Reading a helical binder's grip on a HAD family hydrolase

A lysine near the start of the target chain, in a loop beside an arginine and a methionine, marks one end of this site on a bacterial HAD family hydrolase. From there the surface runs across acidic loops to a short helix.

The target sequence: MDKNRKSMMRKVFLFDWGDTIMRNFPCETGKMNTWKKVDTMPNAQEMLKKLSKSYDCYIATNAKDSFKKDIIEALERVKINKFFKDIFCFNEIGFLKPSSEYFDKIIRQLDVTKAEIVMIGDNLETDIRGAQENGIESILYDYNNNHQDYNGNRITNLLEILELYSIQIN

The starting binder, a helical miniprotein of 86 residues: QTVELDPEERRIAQLARRARRQLRAAEARARRSSDRGEQERAFRREFQLRRQLFSLYNQLRQRFRAKGIEFSDRLEFLEALRQALA

The two are predicted to dock like this:
Amino acid sequence: MDKNRKSMMRKVFLFDWGDTIMRNFPCETGKMNTWKKVDTMPNAQEMLKKLSKSYDCYIATNAKDSFKKDIIEALERVKINKFFKDIFCFNEIGFLKPSSEYFDKIIRQLDVTKAEIVMIGDNLETDIRGAQENGIESILYDYNNNHQDYNGNRITNLLEILELYSIQIN
Amino acid sequence: QTVELDPEERRIAQLARRARRQLRAAEARARRSSDRGEQERAFRREFQLRRQLFSLYNQLRQRFRAKGIEFSDRLEFLEALRQALA
């Protein structure tokens, strides 16, 4: 475990939380860790298991009501917390996507460059255009296939990330 | 699902295959480099090539959709292209 972390690639992956990694059930209210049922988006566990062997992965969310501990609890309920190095929520960062301050603070905290970050999310304005305006590579996760006309990097299945970044699918 | 490529679709698919090979070369350079500046240049090249690839794949998907051909995901799409160019 620690030996694999020391040989990790310098590029890091930021994932939005709701509707990207974990399902957002519209009928639920309050913090996700308190919901009766929590679930991952399809293939999230397999994708994270394989991706995190080579790249550090992070949650990057606009969630305000959920502190880092709450988000960790939700991720533990679906057994994927182990794949994330850290969680960047509002209570930790003090800014929101798509602001440049949000991404700048993460860049400084991780000691990386803009060329060393990929933002993956489902929200075209906050995740994708926010990252693009900050010079950061972005991938739109369009699970419902509602953005076929989007002319940038777009996926509908999280396993496509493995092919995009040349990670062997066994 | 197998596909037959018309001459323009074949040209686009061949350009995508070349861009993908260039992307793999940039990724390999980043992995073997100990110089952060060289790594950053490789990462920027990867970004450029991924954008090029998505543009080429989107052109193919739009043409296929006009013919009533759709794929459930990217991996099925890529396999169909590989077989058509074989």

All structures and effects described here are model predictions, plausible but untested by experiment. Each variant edits the binder and is compared with the reference, the best design so far.

Binder R74, on helix 3, packs against target E160 and L164 and forms a salt bridge with E163, while loop residue D73 has no steady contact. What does D73A+R74Y do?

Result: Computed binding goes down sharply. Y74 still packs there and hydrogen bonds to E160 through its backbone, but the salt bridge is gone. This acidic helix probably favors a positive partner, although D73A may share the blame.

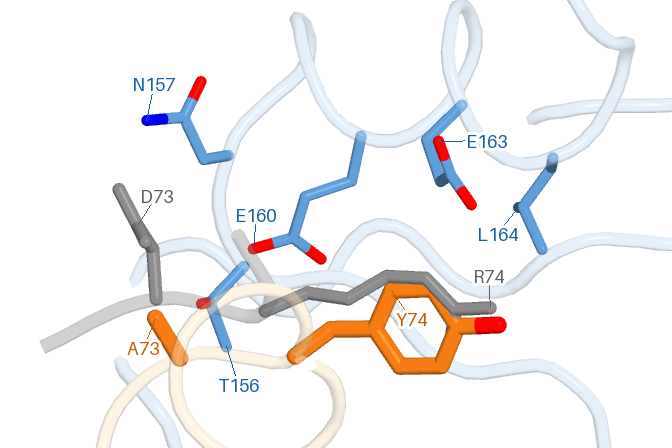
R74Y and D73A near target E160, E163 and L164, with old side chains gray, new ones orange and target residues blue. The close-ups each come from a single predicted structure, whose polar contacts are dashed; the text follows the consensus of the predictions, so the two can differ.

On binder helix 1, R20 pairs with target E163 and E27 hydrogen bonds to S166. How does R20K+E27Q fare?

Result: Predicted affinity increases, and this variant becomes the reference. K20 keeps the salt bridge. Q27 keeps S166 and adds a hydrogen bond to the target's L164 backbone. An amide can donate to a carbonyl where a carboxylate cannot, which may explain the gain, though neither edit is tested alone.

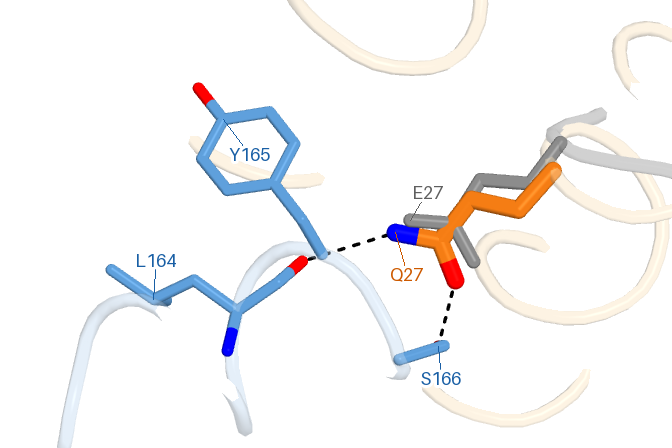
E27Q beside target L164, Y165 and S166.

Binder E40, on helix 2, hydrogen bonds to target T113 and packs on it and A115. Binder I12 makes no steady contact. Does I12L+E40Q matter?

Result: Computed binding is about the same, so the reference stays. Q40 shifts its hydrogen bond and packing to target E116, apparently an even trade, and L12 remains out of contact.

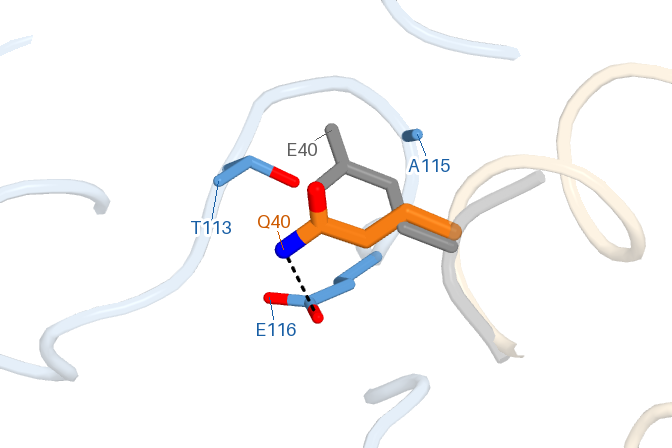
E40Q near target T113, A115 and E116.

On helix 2, binder R50 sits near target K11, pairs with E137, packs on L164 and Y165, and hydrogen bonds to Y165. Binder R65 rests on target Q148. What follows from R50E+R65P?

Result: Predicted affinity decreases steeply, and the model cannot place the binder reliably. Glutamate would face the like charge of E137, and proline tends to disrupt helices. Either could be responsible.

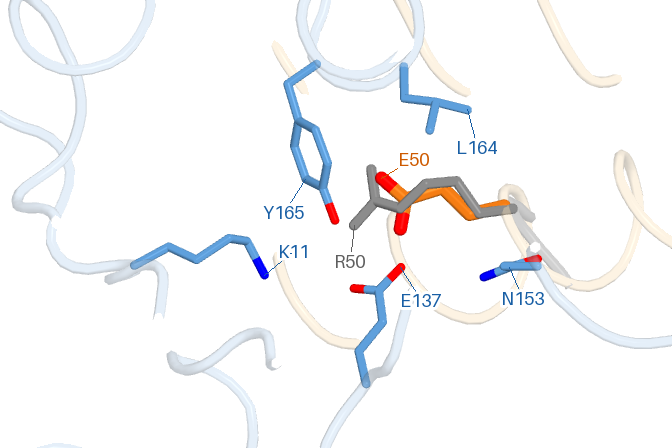
R50E laid onto the earlier pose, near target K11, E137 and Y165.

Binder R36, also on helix 2, lies against target R10, hydrogen bonds to the D111 backbone and pairs with E116. What if it changes along with the E137 partner, in R36W+R50W?

Result: The binder docks differently, and computed binding goes far down. W36 now lies on target R23, F25 and K37, and W50 on E160 and E163. Bulky, uncharged rings probably cannot replace the charge pairs that held the original pose.

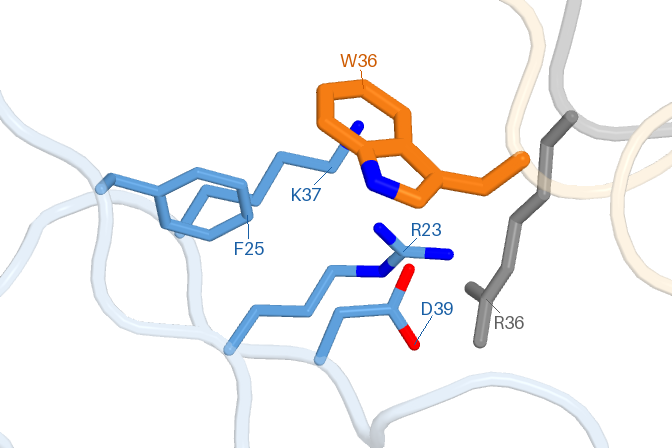
R36W near target R23, F25 and K37, with the old binder laid onto the new pose.

Midway along helix 2, binder F47 packs on target E137 and R51 grazes N153. What comes of F47L+R51I?

Result: Predicted affinity holds level, and the reference is unchanged. L47 and I51 touch the same partners, suggesting that neither the ring nor the charge is essential.

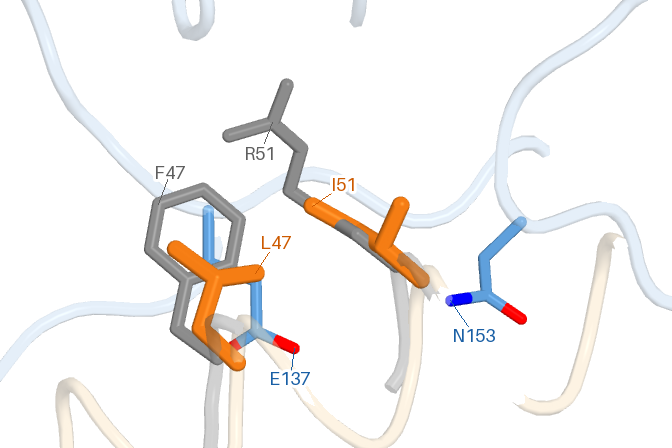
F47L and R51I beside target E137 and N153.

Binder A30, on helix 1, only brushes target M9, much as R51 brushes N153. How about A30S+R51F?

Result: There is no real change in computed binding, and the edits are left behind. S30 stays at the edge of M9, and F51 skims target N151 and N153. Both positions seem peripheral.

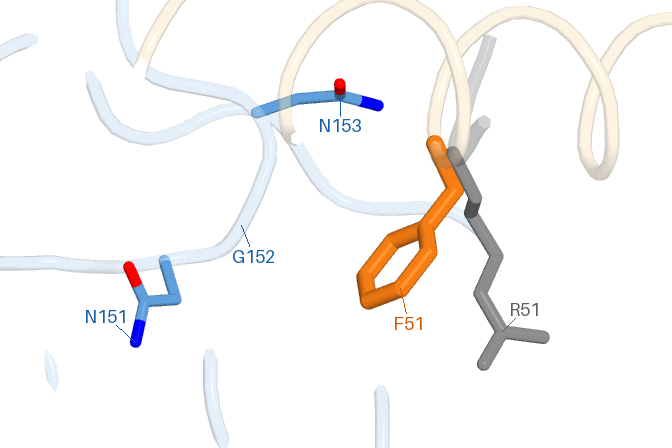
R51F near target N151, G152 and N153.

Binder F43, on helix 2, nestles among target M9, R10, K11, A115 and E116, close to where R36 holds D111 and E116. What does R36K+F43M bring?

Result: A large decrease in predicted affinity. K36 loses its hydrogen bond and salt bridge but stays near the positive R10, while M43 loses M9 and K11. Arginine's reach and phenylalanine's broad face may both matter.

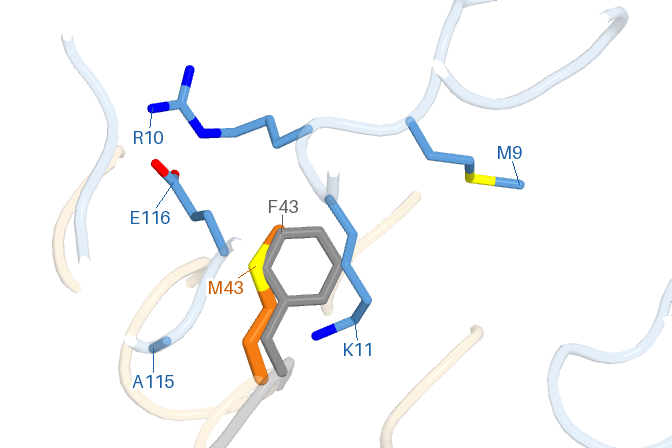
F43M among target M9, R10, K11, A115 and E116.

Binder Q39, a turn before F43, lightly touches target R10, and F47 lies on E137. What happens with Q39D+F47N?

Result: Computed binding goes down. D39 forms a salt bridge with R10, and N47 hydrogen bonds to target K11 and the A115 backbone. However, binder R50 cedes E137 to R51, and F43 loses M9. The new polar contacts may come at the expense of better ones.

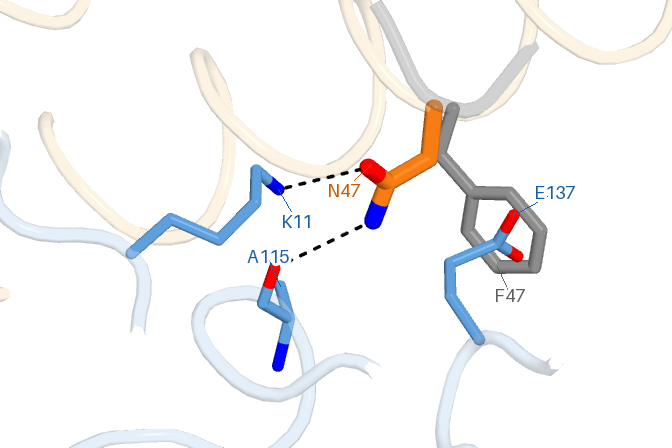
F47N near target K11, A115 and E137.

Binder L78, on helix 3, packs against target E163, far from Q39 at the edge of R10. Where does Q39R+L78W lead?

Result: Predicted affinity decreases. R39 brings a like charge against R10, W78 hardly reaches E163, and binder R36 and F43 each lose some packing. Disturbed packing is a plausible cause, since the opposite charge at 39 brought no gain either.

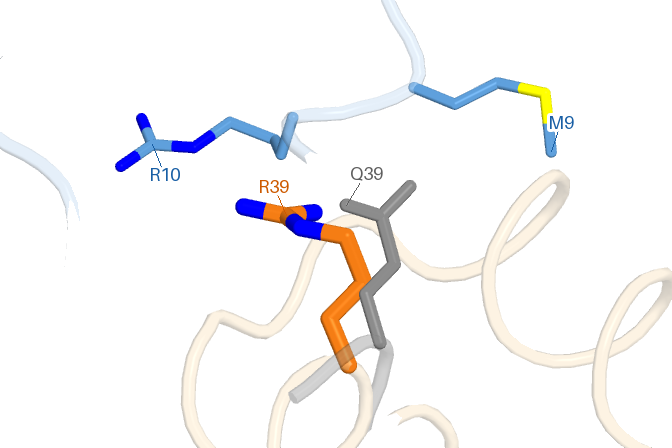
Q39R beside target M9 and R10.

Farther along helix 2 from F43 and its patch around target K11, binder F54 covers target G152, N153 and L164. What is the effect of F43E+F54D?

Result: Computed binding goes down heavily, with no dependable pose. Carboxylates are costly to strip of water and probably substitute poorly for these packed rings.

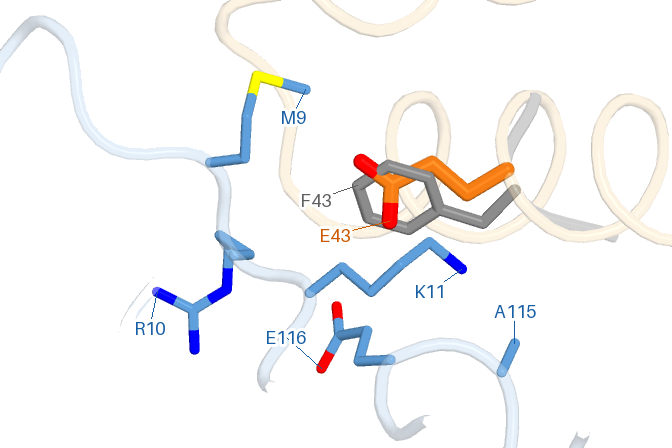
F43E laid onto the earlier pose, among target M9, R10, K11, A115 and E116.

On helix 1, binder Q27 hydrogen bonds to target S166 and the L164 backbone, while R31 packs on M9 and bonds to the Y165 backbone. What does Q27Y+R31I do?

Result: No trustworthy pose emerges, and predicted affinity decreases greatly. Losing flexible donors suited to the target's backbone may be the cause, but the two edits cannot be separated.

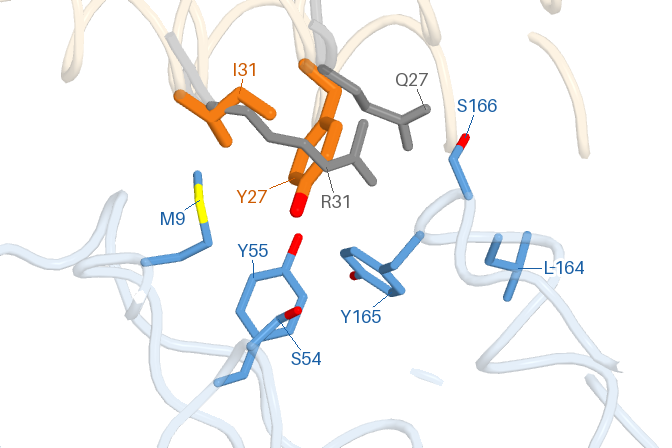
R31I and Q27Y laid onto the earlier pose, near target M9, L164, Y165 and S166.

Return to binder F43, around target K11, and F54, over G152, N153 and L164. How does F43Q+F54Y compare?

Result: Computed binding goes down by a wide margin. Q43 only skims its old neighbors. Y54 gains a hydrogen bond to the target's R154 backbone but leaves L164. Lost hydrophobic packing likely outweighs the new bond.

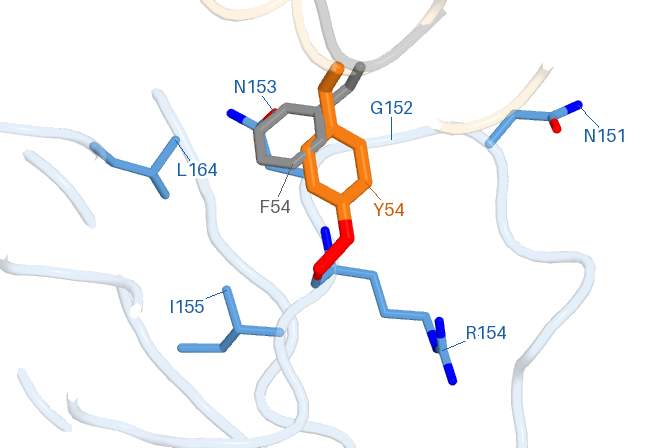
F54Y near target G152, N153, R154 and L164.

Binder Q39 grazes target R10, which F43 also packs against. What about Q39E+F43Q?

Result: Predicted affinity decreases. E39 pairs with target K6 and hydrogen bonds to the R10 backbone, but Q43 packs only on K11. Again, added polar contacts seem unable to replace the ring.

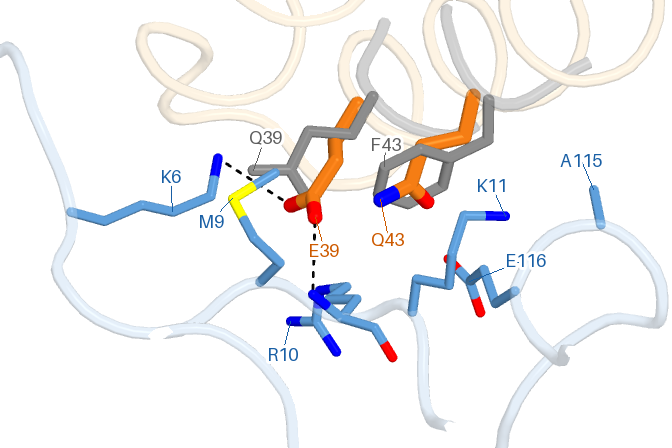
F43Q and Q39E near target K6, R10 and K11.

On helix 2, binder R44 just reaches target A115 and R65 packs on Q148. What comes of R44Y+R65F?

Result: Computed binding goes down. Neither ring finds a steady partner, so long, flexible polar side chains may suit these margins better.

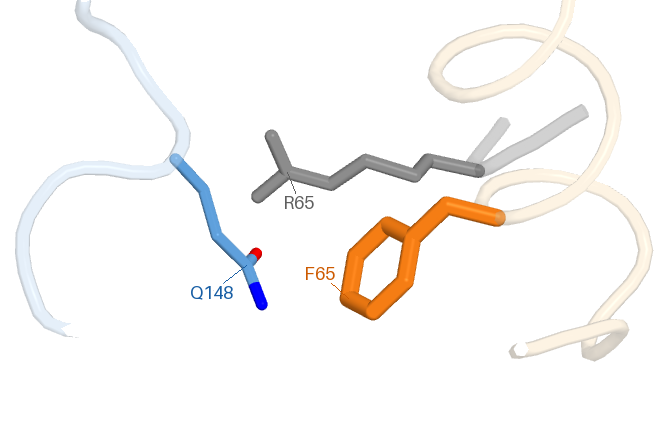
R65F near target Q148.

Binder E40 touches target T113 and A115, and F47 rests on E137. What does E40Q+F47A give?

Result: Computed binding goes up, making this the new reference. Q40 packs on T113 and E116 and hydrogen bonds to E116, A47 still touches E137, and binder R61 gains a bond to the target's Q148 backbone. E40Q made little difference alongside I12L, so the small alanine may help, alone or with Q40. The contacts do not settle why.

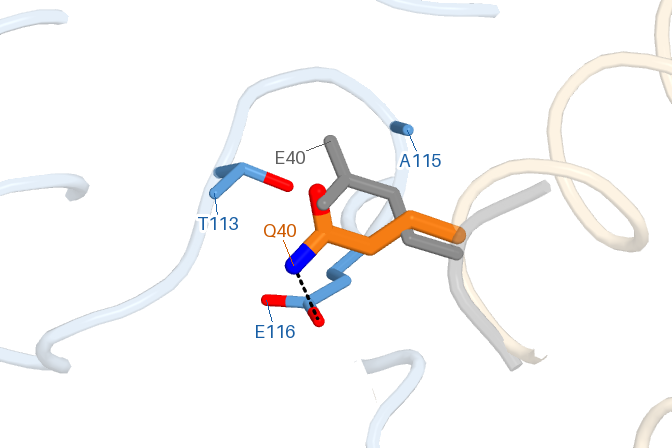
E40Q beside target T113, A115 and E116.

Binder Q27 and R50 converge on target L164, with Q27 also bonding to S166 and R50 to E137 and Y165. How does Q27Y+R50M fare?

Result: The decrease in predicted affinity is large. Both new side chains pack on L164 and Y165, and Y27 keeps the backbone bond, but the bonds to S166 and Y165 vanish and E137 passes to binder R51. Packing alone probably cannot satisfy this polar patch.

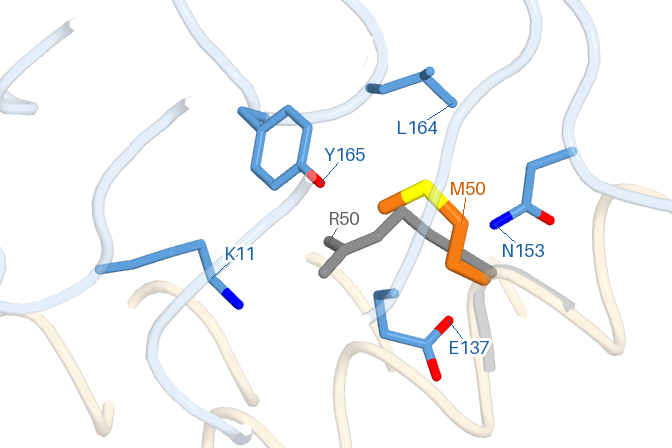
R50M near target E137, N153, L164 and Y165.

Binder D73 now hydrogen bonds to target N157, and F43 still fills the patch around K11. What follows from F43Y+D73L?

Result: Computed binding goes down. Y43 keeps the packing and adds hydrogen bonds to the target's R10 and K11 backbone. L73 loses contact, however, and binder R61, R65 and S72 lose contacts with target Q148 or T156. The loop edit may be the costlier, though neither is isolated.

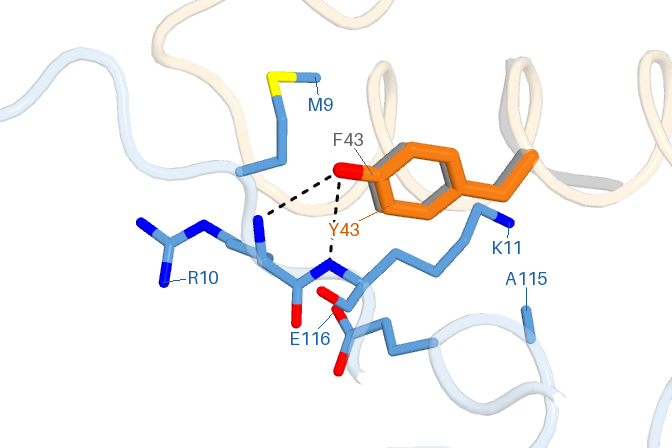
F43Y among target M9, R10, K11, A115 and E116.

The best design overall carries R20K+E27Q+E40Q+F47A. Its predicted affinity is far above that of the starting binder, and its interface is modelled with confidence.

The final sequence: QTVELDPEERRIAQLARRAKRQLRAAQARARRSSDRGEQQRAFRREAQLRRQLFSLYNQLRQRFRAKGIEFSDRLEFLEALRQALA

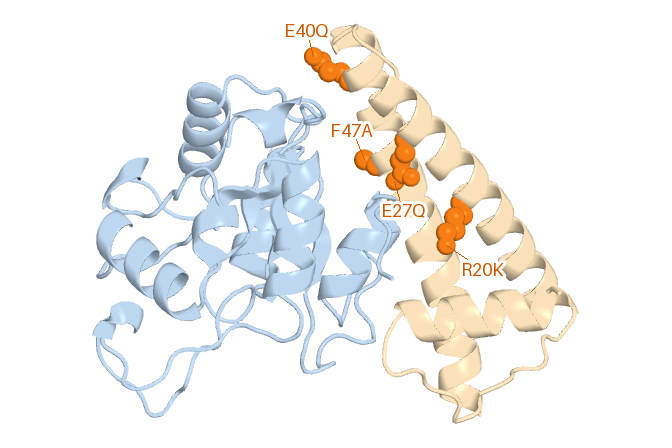
The final complex, with the target pale blue, the binder pale orange and side chains that differ from the start as orange spheres.

The predictions favor a binder with two packed phenylalanines, F43 against target M9, R10, K11, A115 and E116, and F54 against N153, R154 and L164. Around them, they favor positive side chains facing the target's acids: R36 at E116, R50 at E137, and R74 and K20 at the helix bearing E160 and E163. Glutamines suit binder position 27, by target L164 and S166, and position 40, by E116. Alanine suffices at 47, while D73 and R65 hold the rim at target N157 and Q148.

Because the edits came in pairs, these preferences are inferences. The predictions argue against polar replacements for the two rings, against removing the salt-bridging arginines, and against charges at 39 or aromatics at 27. A new hydrogen bond or salt bridge offers little expected benefit when established contacts are lost along the way.